The target is a TolC family protein from an unclassified Sphingobacterium.

Target sequence: MNLLLSKNTVNYTTGNQKLKVGEQQLKVAENNLSMAVKQYQAGLIDVTELLAAENDWYKVNLGYFNNVLQQRTAAVELLHTSGKLLQTIHE

Starting binder sequence: SALEEFREAKRKIREDLDEGDLDGLERDAAKAIRLYLKLRRKGELSDDEIEYFKSLLEEVYEKV

Modelled complex:
Amino acid sequence: MNLLLSKNTVNYTTGNQKLKVGEQQLKVAENNLSMAVKQYQAGLIDVTELLAAENDWYKVNLGYFNNVLQQRTAAVELLHTSGKLLQTIHE
Amino acid sequence: SALEEFREAKRKIREDLDEGDLDGLERDAAKAIRLYLKLRRKGELSDDEIEYFKSLLEEVYEKV
């Protein structure tokens, strides 16, 4: 019980940290994409560099989505473990 | 067309959110993102449409 609760607490805390980092990654990827789109439309870069920025933006956004889903799972597991401990105490 | 597919993918995202279908949401969001990037590259999205889609993704991340 204590080891599982500790593991689930670390997973939850780590997941929150990943989401905070992911928010910064989203901002960076959007800034890079916005710049690359403008430069491409102005003829300053070719499509290869634009596609690289698009692929990064795509990957960062889908990675963030997956991190959000993983964090929901970590939250549910933490609550479930805490609820089992509470049930054991009330016996 | 890409524009029609993009509109359909956005509608599917709304349905997935309403139904709590997280697997469908992941697939539909990925498709919408690919179409968004293609349309944005071609200059076929207005600034309002770009901001709307960014807000839709924020809503997805908040409600998941």
């Amino acid at each position: 019980m204590n080891l599982l609760l500790s593991k689930n607490t670390v997973n939850y805390t780590t997941g929150n940290q990943k989401l905070k980092v992911g928010e910064q990654q989203l901002k960076v990827a959007e800034n890079n994409l916005s710049m690359a789109v403008k430069q491409y439309q102005a003829g300053l870069i070719d499509v290869t560099e634009l596609l690289a920025a698009e692929n990064d933006w795509y990957k960062v956004n889908l990675g963030y989505f997956n991190n959000v889903l993983q964090q929901r799972t970590a939250a549910v597991e933490l609550l479930h473990t805490s609820g089992k401990l509470l049930q054991t105490i009330h016996e | 067309s890409a524009l029609e597919e993009f509109r359909e993918a956005k509608r599917k995202i709304r349905e997935d959110l309403d139904e709590g279908d997280l697997d469908g949401l992941e697939r539909d969001a990925a498709k919408a993102i690919r179409l968004y990037l293609k349309l944005r590259r071609k200059g076929e999205l207005s600034d309002d449409e770009i901001e709307y889609f960014k807000s839709l993704l924020e809503e997805v991340y908040e409600k998941v």

Every structure and binding effect here is computed, not measured.

The first variant swaps R to S at position 40, in the binder's second helix, where the arginine forms a salt bridge with the target's E30 and rests against L33. With this swap applied, predicted binding drops sharply. No reliable bound arrangement emerges, probably because serine is too short and lacks the charge to pair with E30.

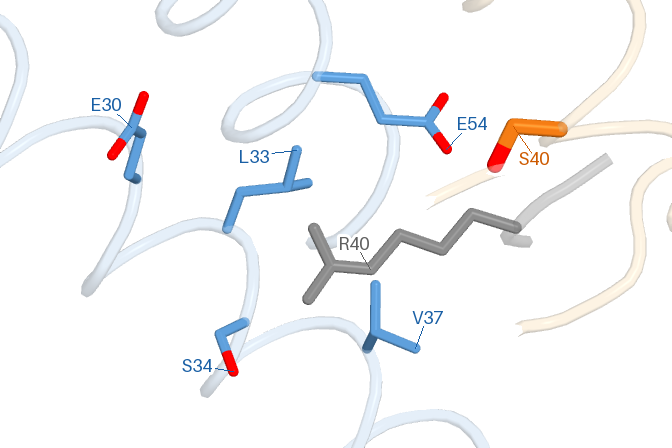
R to S at position 40 beside target E30, L33 and E54, with the old side chain in gray, the new one in orange and target residues in blue. Each close-up shows one of several predicted models, with close polar atoms joined by dashes; the text follows the consensus of the predictions, so the two can differ.

Next comes L to F at position 37, on the same helix, where the leucine nestles against the target's L33, E54 and W57. Here, modelled binding suffers badly. The binder finds no convincing placement, which suggests that a rigid ring fits this spot poorly.

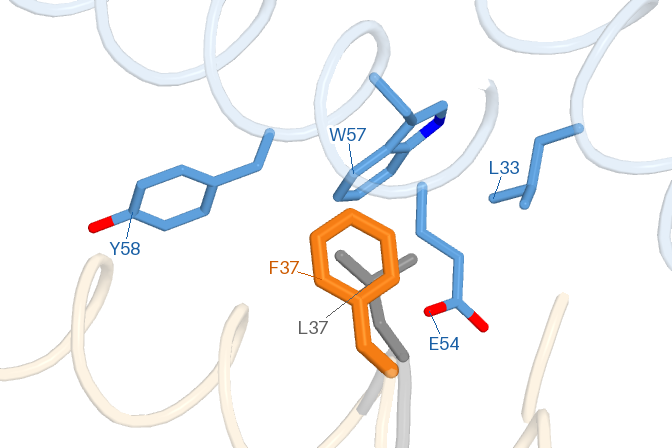
L to F at position 37, with target L33, E54, W57 and Y58.

Also on helix 2, E to A at position 26 trims a glutamate that lies against the target's F65. For this variant, the predicted association is strongly disfavored relative to the parent. Its position on the target is uncertain, and alanine may simply leave too little side chain to cover the ring.

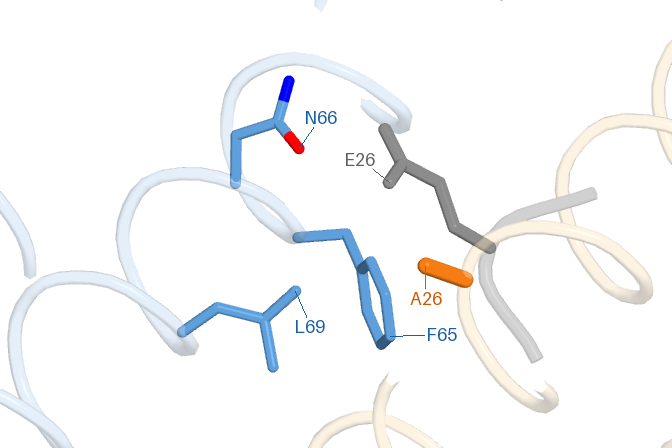
E to A at position 26, with target F65, N66 and L69.

L to W at position 37 revisits the leucine touching the target's L33, E54 and W57. Basically, the swap pushes expected binding far downward. With no dependable complex to inspect, the likely explanation is that this second, larger aromatic also mismatches a space that suits leucine.

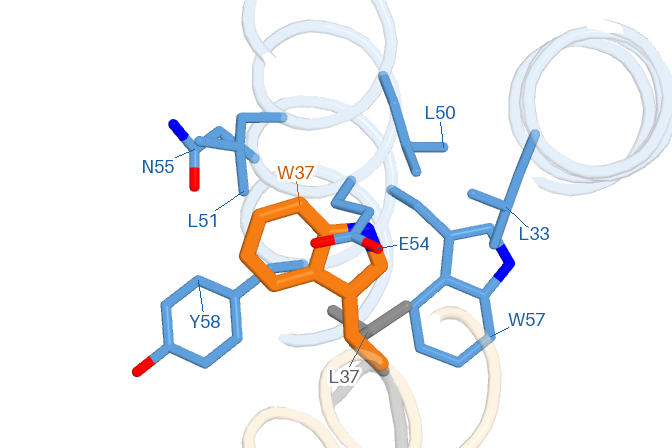
L to W at position 37, overlaid on the parent's pose, with target L33, E54, W57 and Y58.

Near the start of helix 2, L to F at position 22 replaces a leucine that contacts the target's L69. With phenylalanine in place, binding is predicted to be enhanced, and this variant becomes the parent. The ring keeps L69 and also reaches the target's R72, while the binder's R34 gains a hydrogen bond to the target's Y58. A broad, flat side chain plausibly covers more of this end of the site, since it can lie against both leucine and arginine.

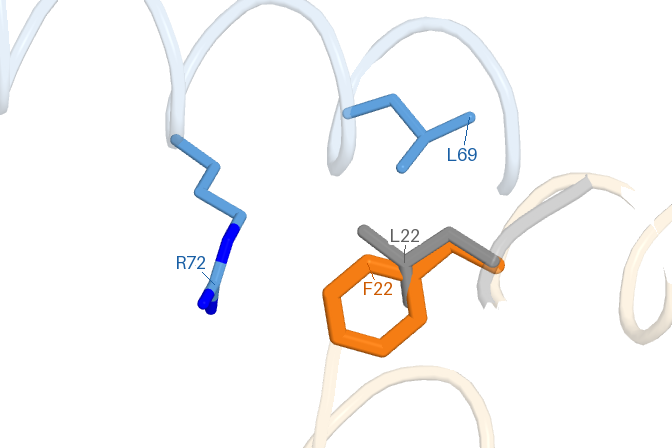
L to F at position 22, with target L69 and R72.

One turn along, L to P at position 25 changes a leucine that leans on the target's F65. Computed binding suffers heavily. Proline makes no lasting contact with the target, and the losses spread: binder R34 loses its hydrogen bond to Y58, R41 its packing against E54, and Y61 its hydrogen bond to the backbone of N61. Proline cannot donate a backbone hydrogen bond, so it may distort the helix as well as uncovering F65.

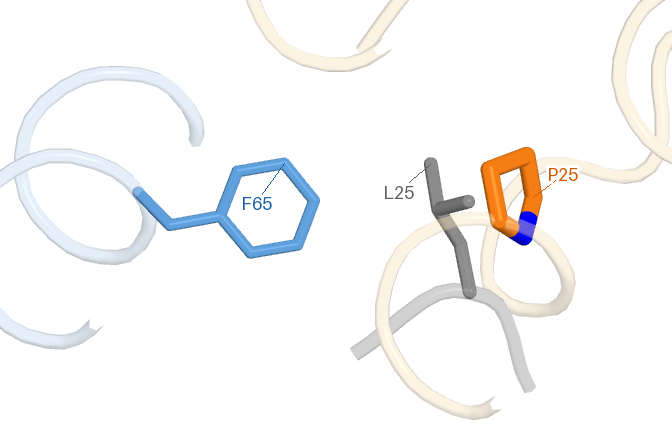
L to P at position 25, with target F65.

E to L at position 26 puts a hydrophobic side chain where glutamate meets the target's F65. The modelled association is much less favorable than the parent's. No clear binding mode appears. Leucine ordinarily suits an aromatic neighbor, so the glutamate seems to offer something beyond greasy contact.

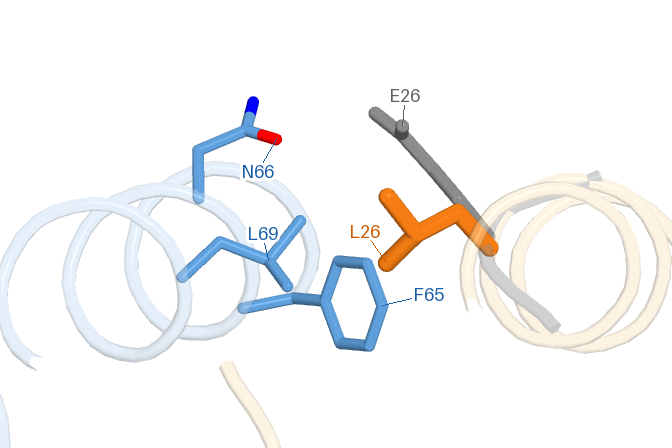
E to L at position 26, overlaid on the parent's pose, with target F65, N66 and L69.

L to I at position 37 rearranges the branching of a side chain that, in this parent, touches the target's E54 and W57. The swap sends predicted binding steeply downward, leaving the binder without a trustworthy placement. Isoleucine is the same size as leucine but branches closer to the backbone, so shape appears to matter here as well as bulk.

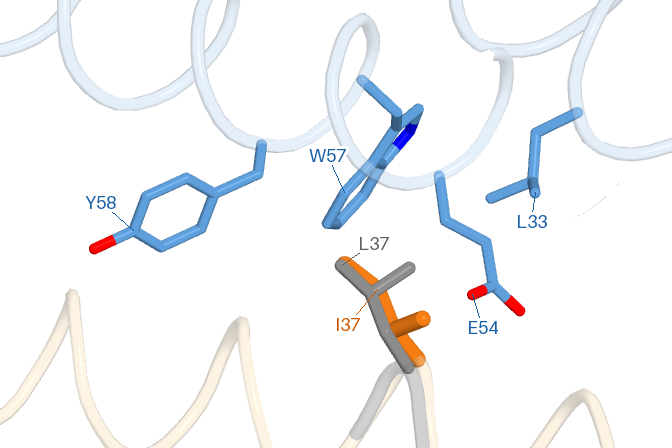
L to I at position 37, with target L33, E54, W57 and Y58.

The next variant carries E to V at position 26, again replacing the glutamate beside the target's F65. With valine there, binding is expected to be greatly reduced. The complex is poorly defined. Valine has neither glutamate's reach nor its polar tip, and it is less comfortable in a helix, any of which could contribute.

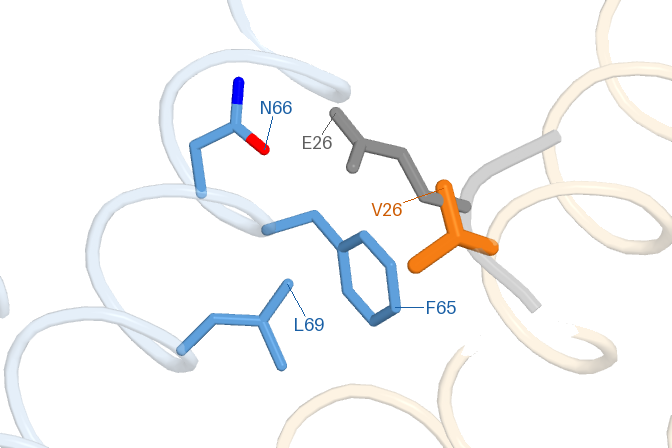
E to V at position 26, with target F65, N66 and L69.

V to D at position 64 alters the binder's final residue, just past helix 3. The valine contacts the target's F65, V68 and L69, and its backbone hydrogen bonds to R72. Modelled binding suffers severely, with no credible docked structure. Pressing a carboxylate against three hydrophobic residues probably costs more than the nearby arginine can repay.

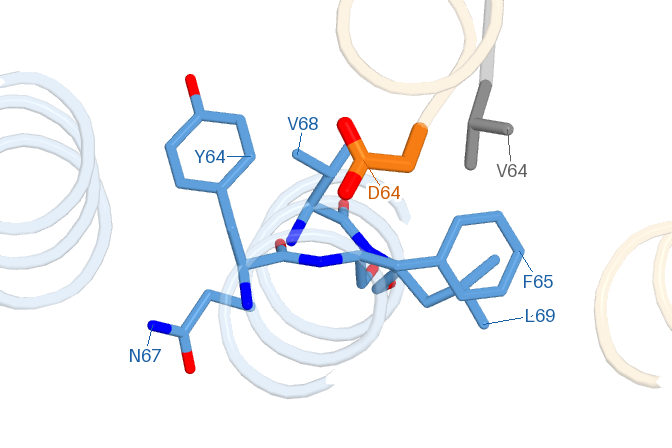
V to D at position 64, overlaid on the parent's pose, with target F65, V68 and L69.

Back on helix 2, Y to F at position 36 removes the hydroxyl from a ring that sits against the target's W57. The predicted association is favored over the parent's, so the swap is carried forward alongside F22. Phenylalanine still touches W57, and the binder's I33 picks up the target's L62. The contacts at position 36 don't explain the gain, though a wholly nonpolar side chain may sit more easily beside the tryptophan.

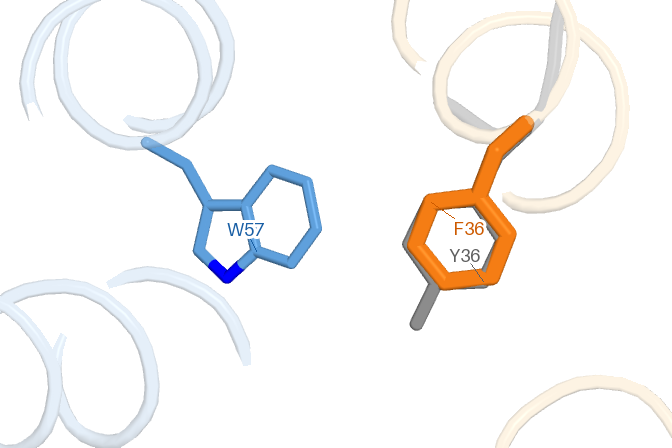
Y to F at position 36, with target W57.

E to D at position 26 shortens the glutamate, which in the current parent both touches the target's F65 and hydrogen bonds to N66. This pushes computed binding a long way down, and the binder's placement is unresolved. Charge alone is evidently not enough. Aspartate may be too short to lie along F65 and still reach N66.

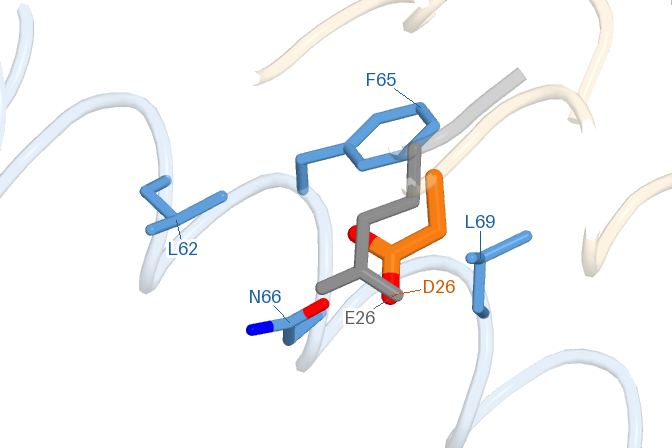
E to D at position 26, with target L62, F65, N66 and L69.

A to L at position 29 enlarges a helix 2 residue that has no consistent contact with the target. With leucine added, predicted binding is enhanced, making this the new parent. The leucine reaches the target's F65, while binder A30 now meets Y58 and binder F53 meets W57. It likely fills space that alanine leaves empty and helps both helices settle against the target.

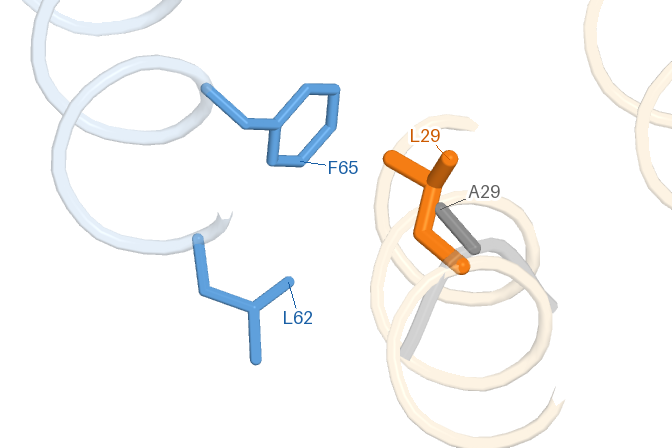
A to L at position 29, with target L62 and F65.

L to K at position 29 then replaces that leucine, and its contact with the target's F65, with a charged side chain. Expected binding suffers greatly. No well-defined complex results, presumably because lysine's amino group would be buried in a spot that prefers hydrocarbon.

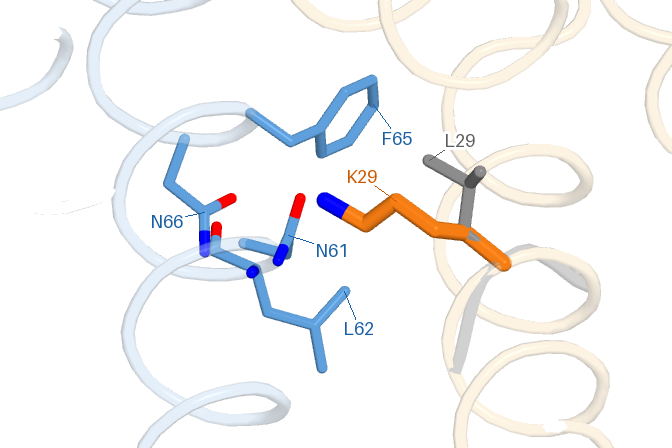
L to K at position 29, overlaid on the parent's pose, with target N61, L62, F65 and N66.

E to I at position 26 exchanges the glutamate that touches the target's F65 and hydrogen bonds to N66. The association is predicted to be far less favorable than the parent's. Isoleucine does contact F65 and L69, and binder V64 gains contact with F65, but the bond to N66 is gone. Taken together, the swaps here suggest that the site needs both glutamate's length and its polar end.

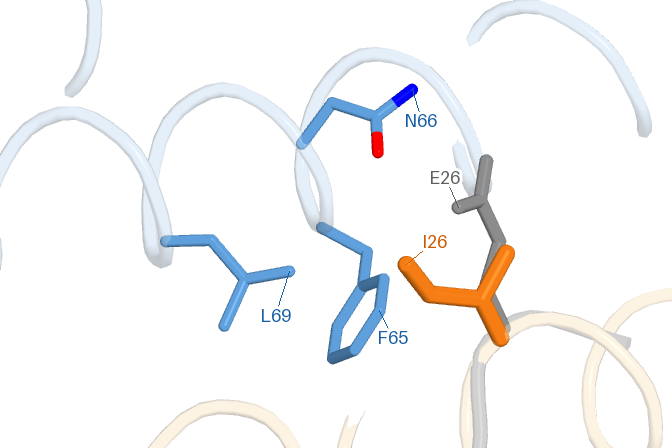
E to I at position 26, with target F65, N66 and L69.

On helix 3, K to M at position 54 removes the charge from a lysine that lies against the target's E30 and forms a salt bridge with it. The swap drives modelled binding sharply downward, and no convincing pose is found. Methionine has similar reach, which points to the positive charge as the important feature.

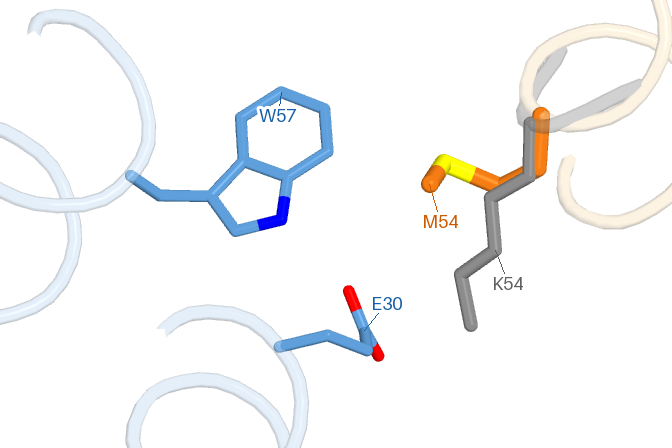
K to M at position 54, overlaid on the parent's pose, with target E30 and W57.

R to G at position 41, late in helix 2, removes a side chain that contacts the target's L50 and forms a salt bridge with E54. Predicted binding is roughly maintained, and the parent stays. Glycine only grazes the target's Q41 and E54, while binder L37 gains contact with Y58 and binder F53 loses W57. This salt bridge seems dispensable, perhaps because it lies at the rim of the interface, where water competes for the charges.

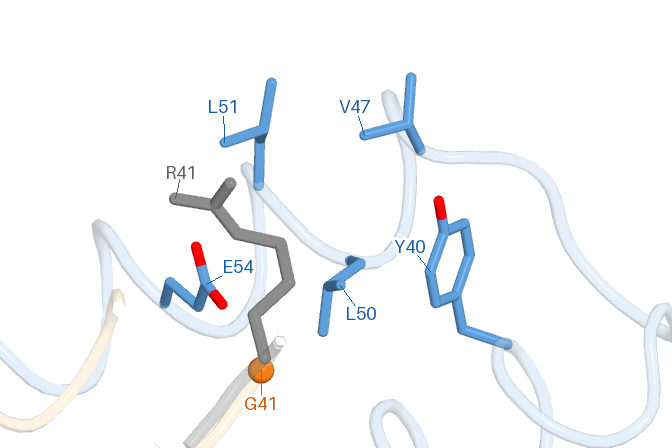
R to G at position 41, with target Y40, L50 and E54.

F to M at position 36 trades the ring beside the target's W57 for a flexible chain. Computed binding is essentially unaffected, so the parent keeps its phenylalanine. Methionine also touches W57, although binder F53 loses that contact. The position appears to want a nonpolar side chain without requiring an aromatic one.

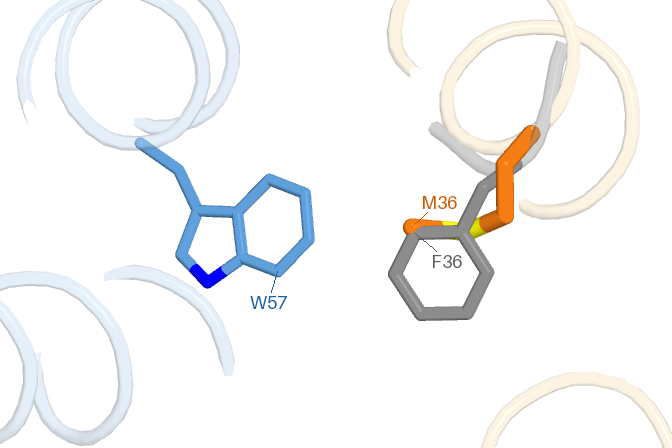
F to M at position 36, with target W57.

The best design overall carries three swaps: L to F at position 22, A to L at position 29 and Y to F at position 36. It is predicted to bind far better than the starting design, with a confidently modelled interface.

Final binder sequence: SALEEFREAKRKIREDLDEGDFDGLERDLAKAIRLFLKLRRKGELSDDEIEYFKSLLEEVYEKV

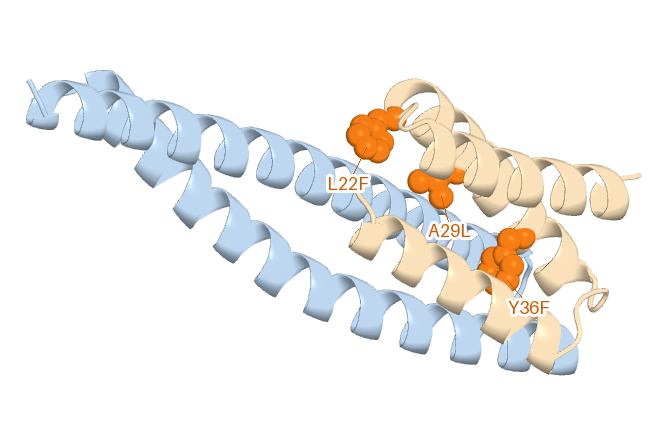
The whole final complex, with the target in pale blue, the binder in pale orange and the side chains that differ from the start as orange spheres.

For this target, the predictions favor hydrophobic cover along a helical face that runs from W57 and Y58 through F65 to L69. Binder L25, L29 and V64 supply nonpolar contact around the target's F65, V68 and L69, and a phenylalanine at position 22 extends it to R72. Against the target's W57, position 36 does well with phenylalanine or methionine, while position 37 prefers leucine to every alternative tried. Binder I33, L57, V60 and Y61 also line the interface, but remain untested.

The predictions also favor specific polar partners: long, positive side chains at binder positions 40 and 54 for the target's E30, and glutamate at position 26 for F65 and N66. The arginine at position 41 looks optional. They argue against charges at positions 29 and 64, proline at 25, aromatics or isoleucine at 37, and any shortening or hydrophobic replacement of the glutamate at 26.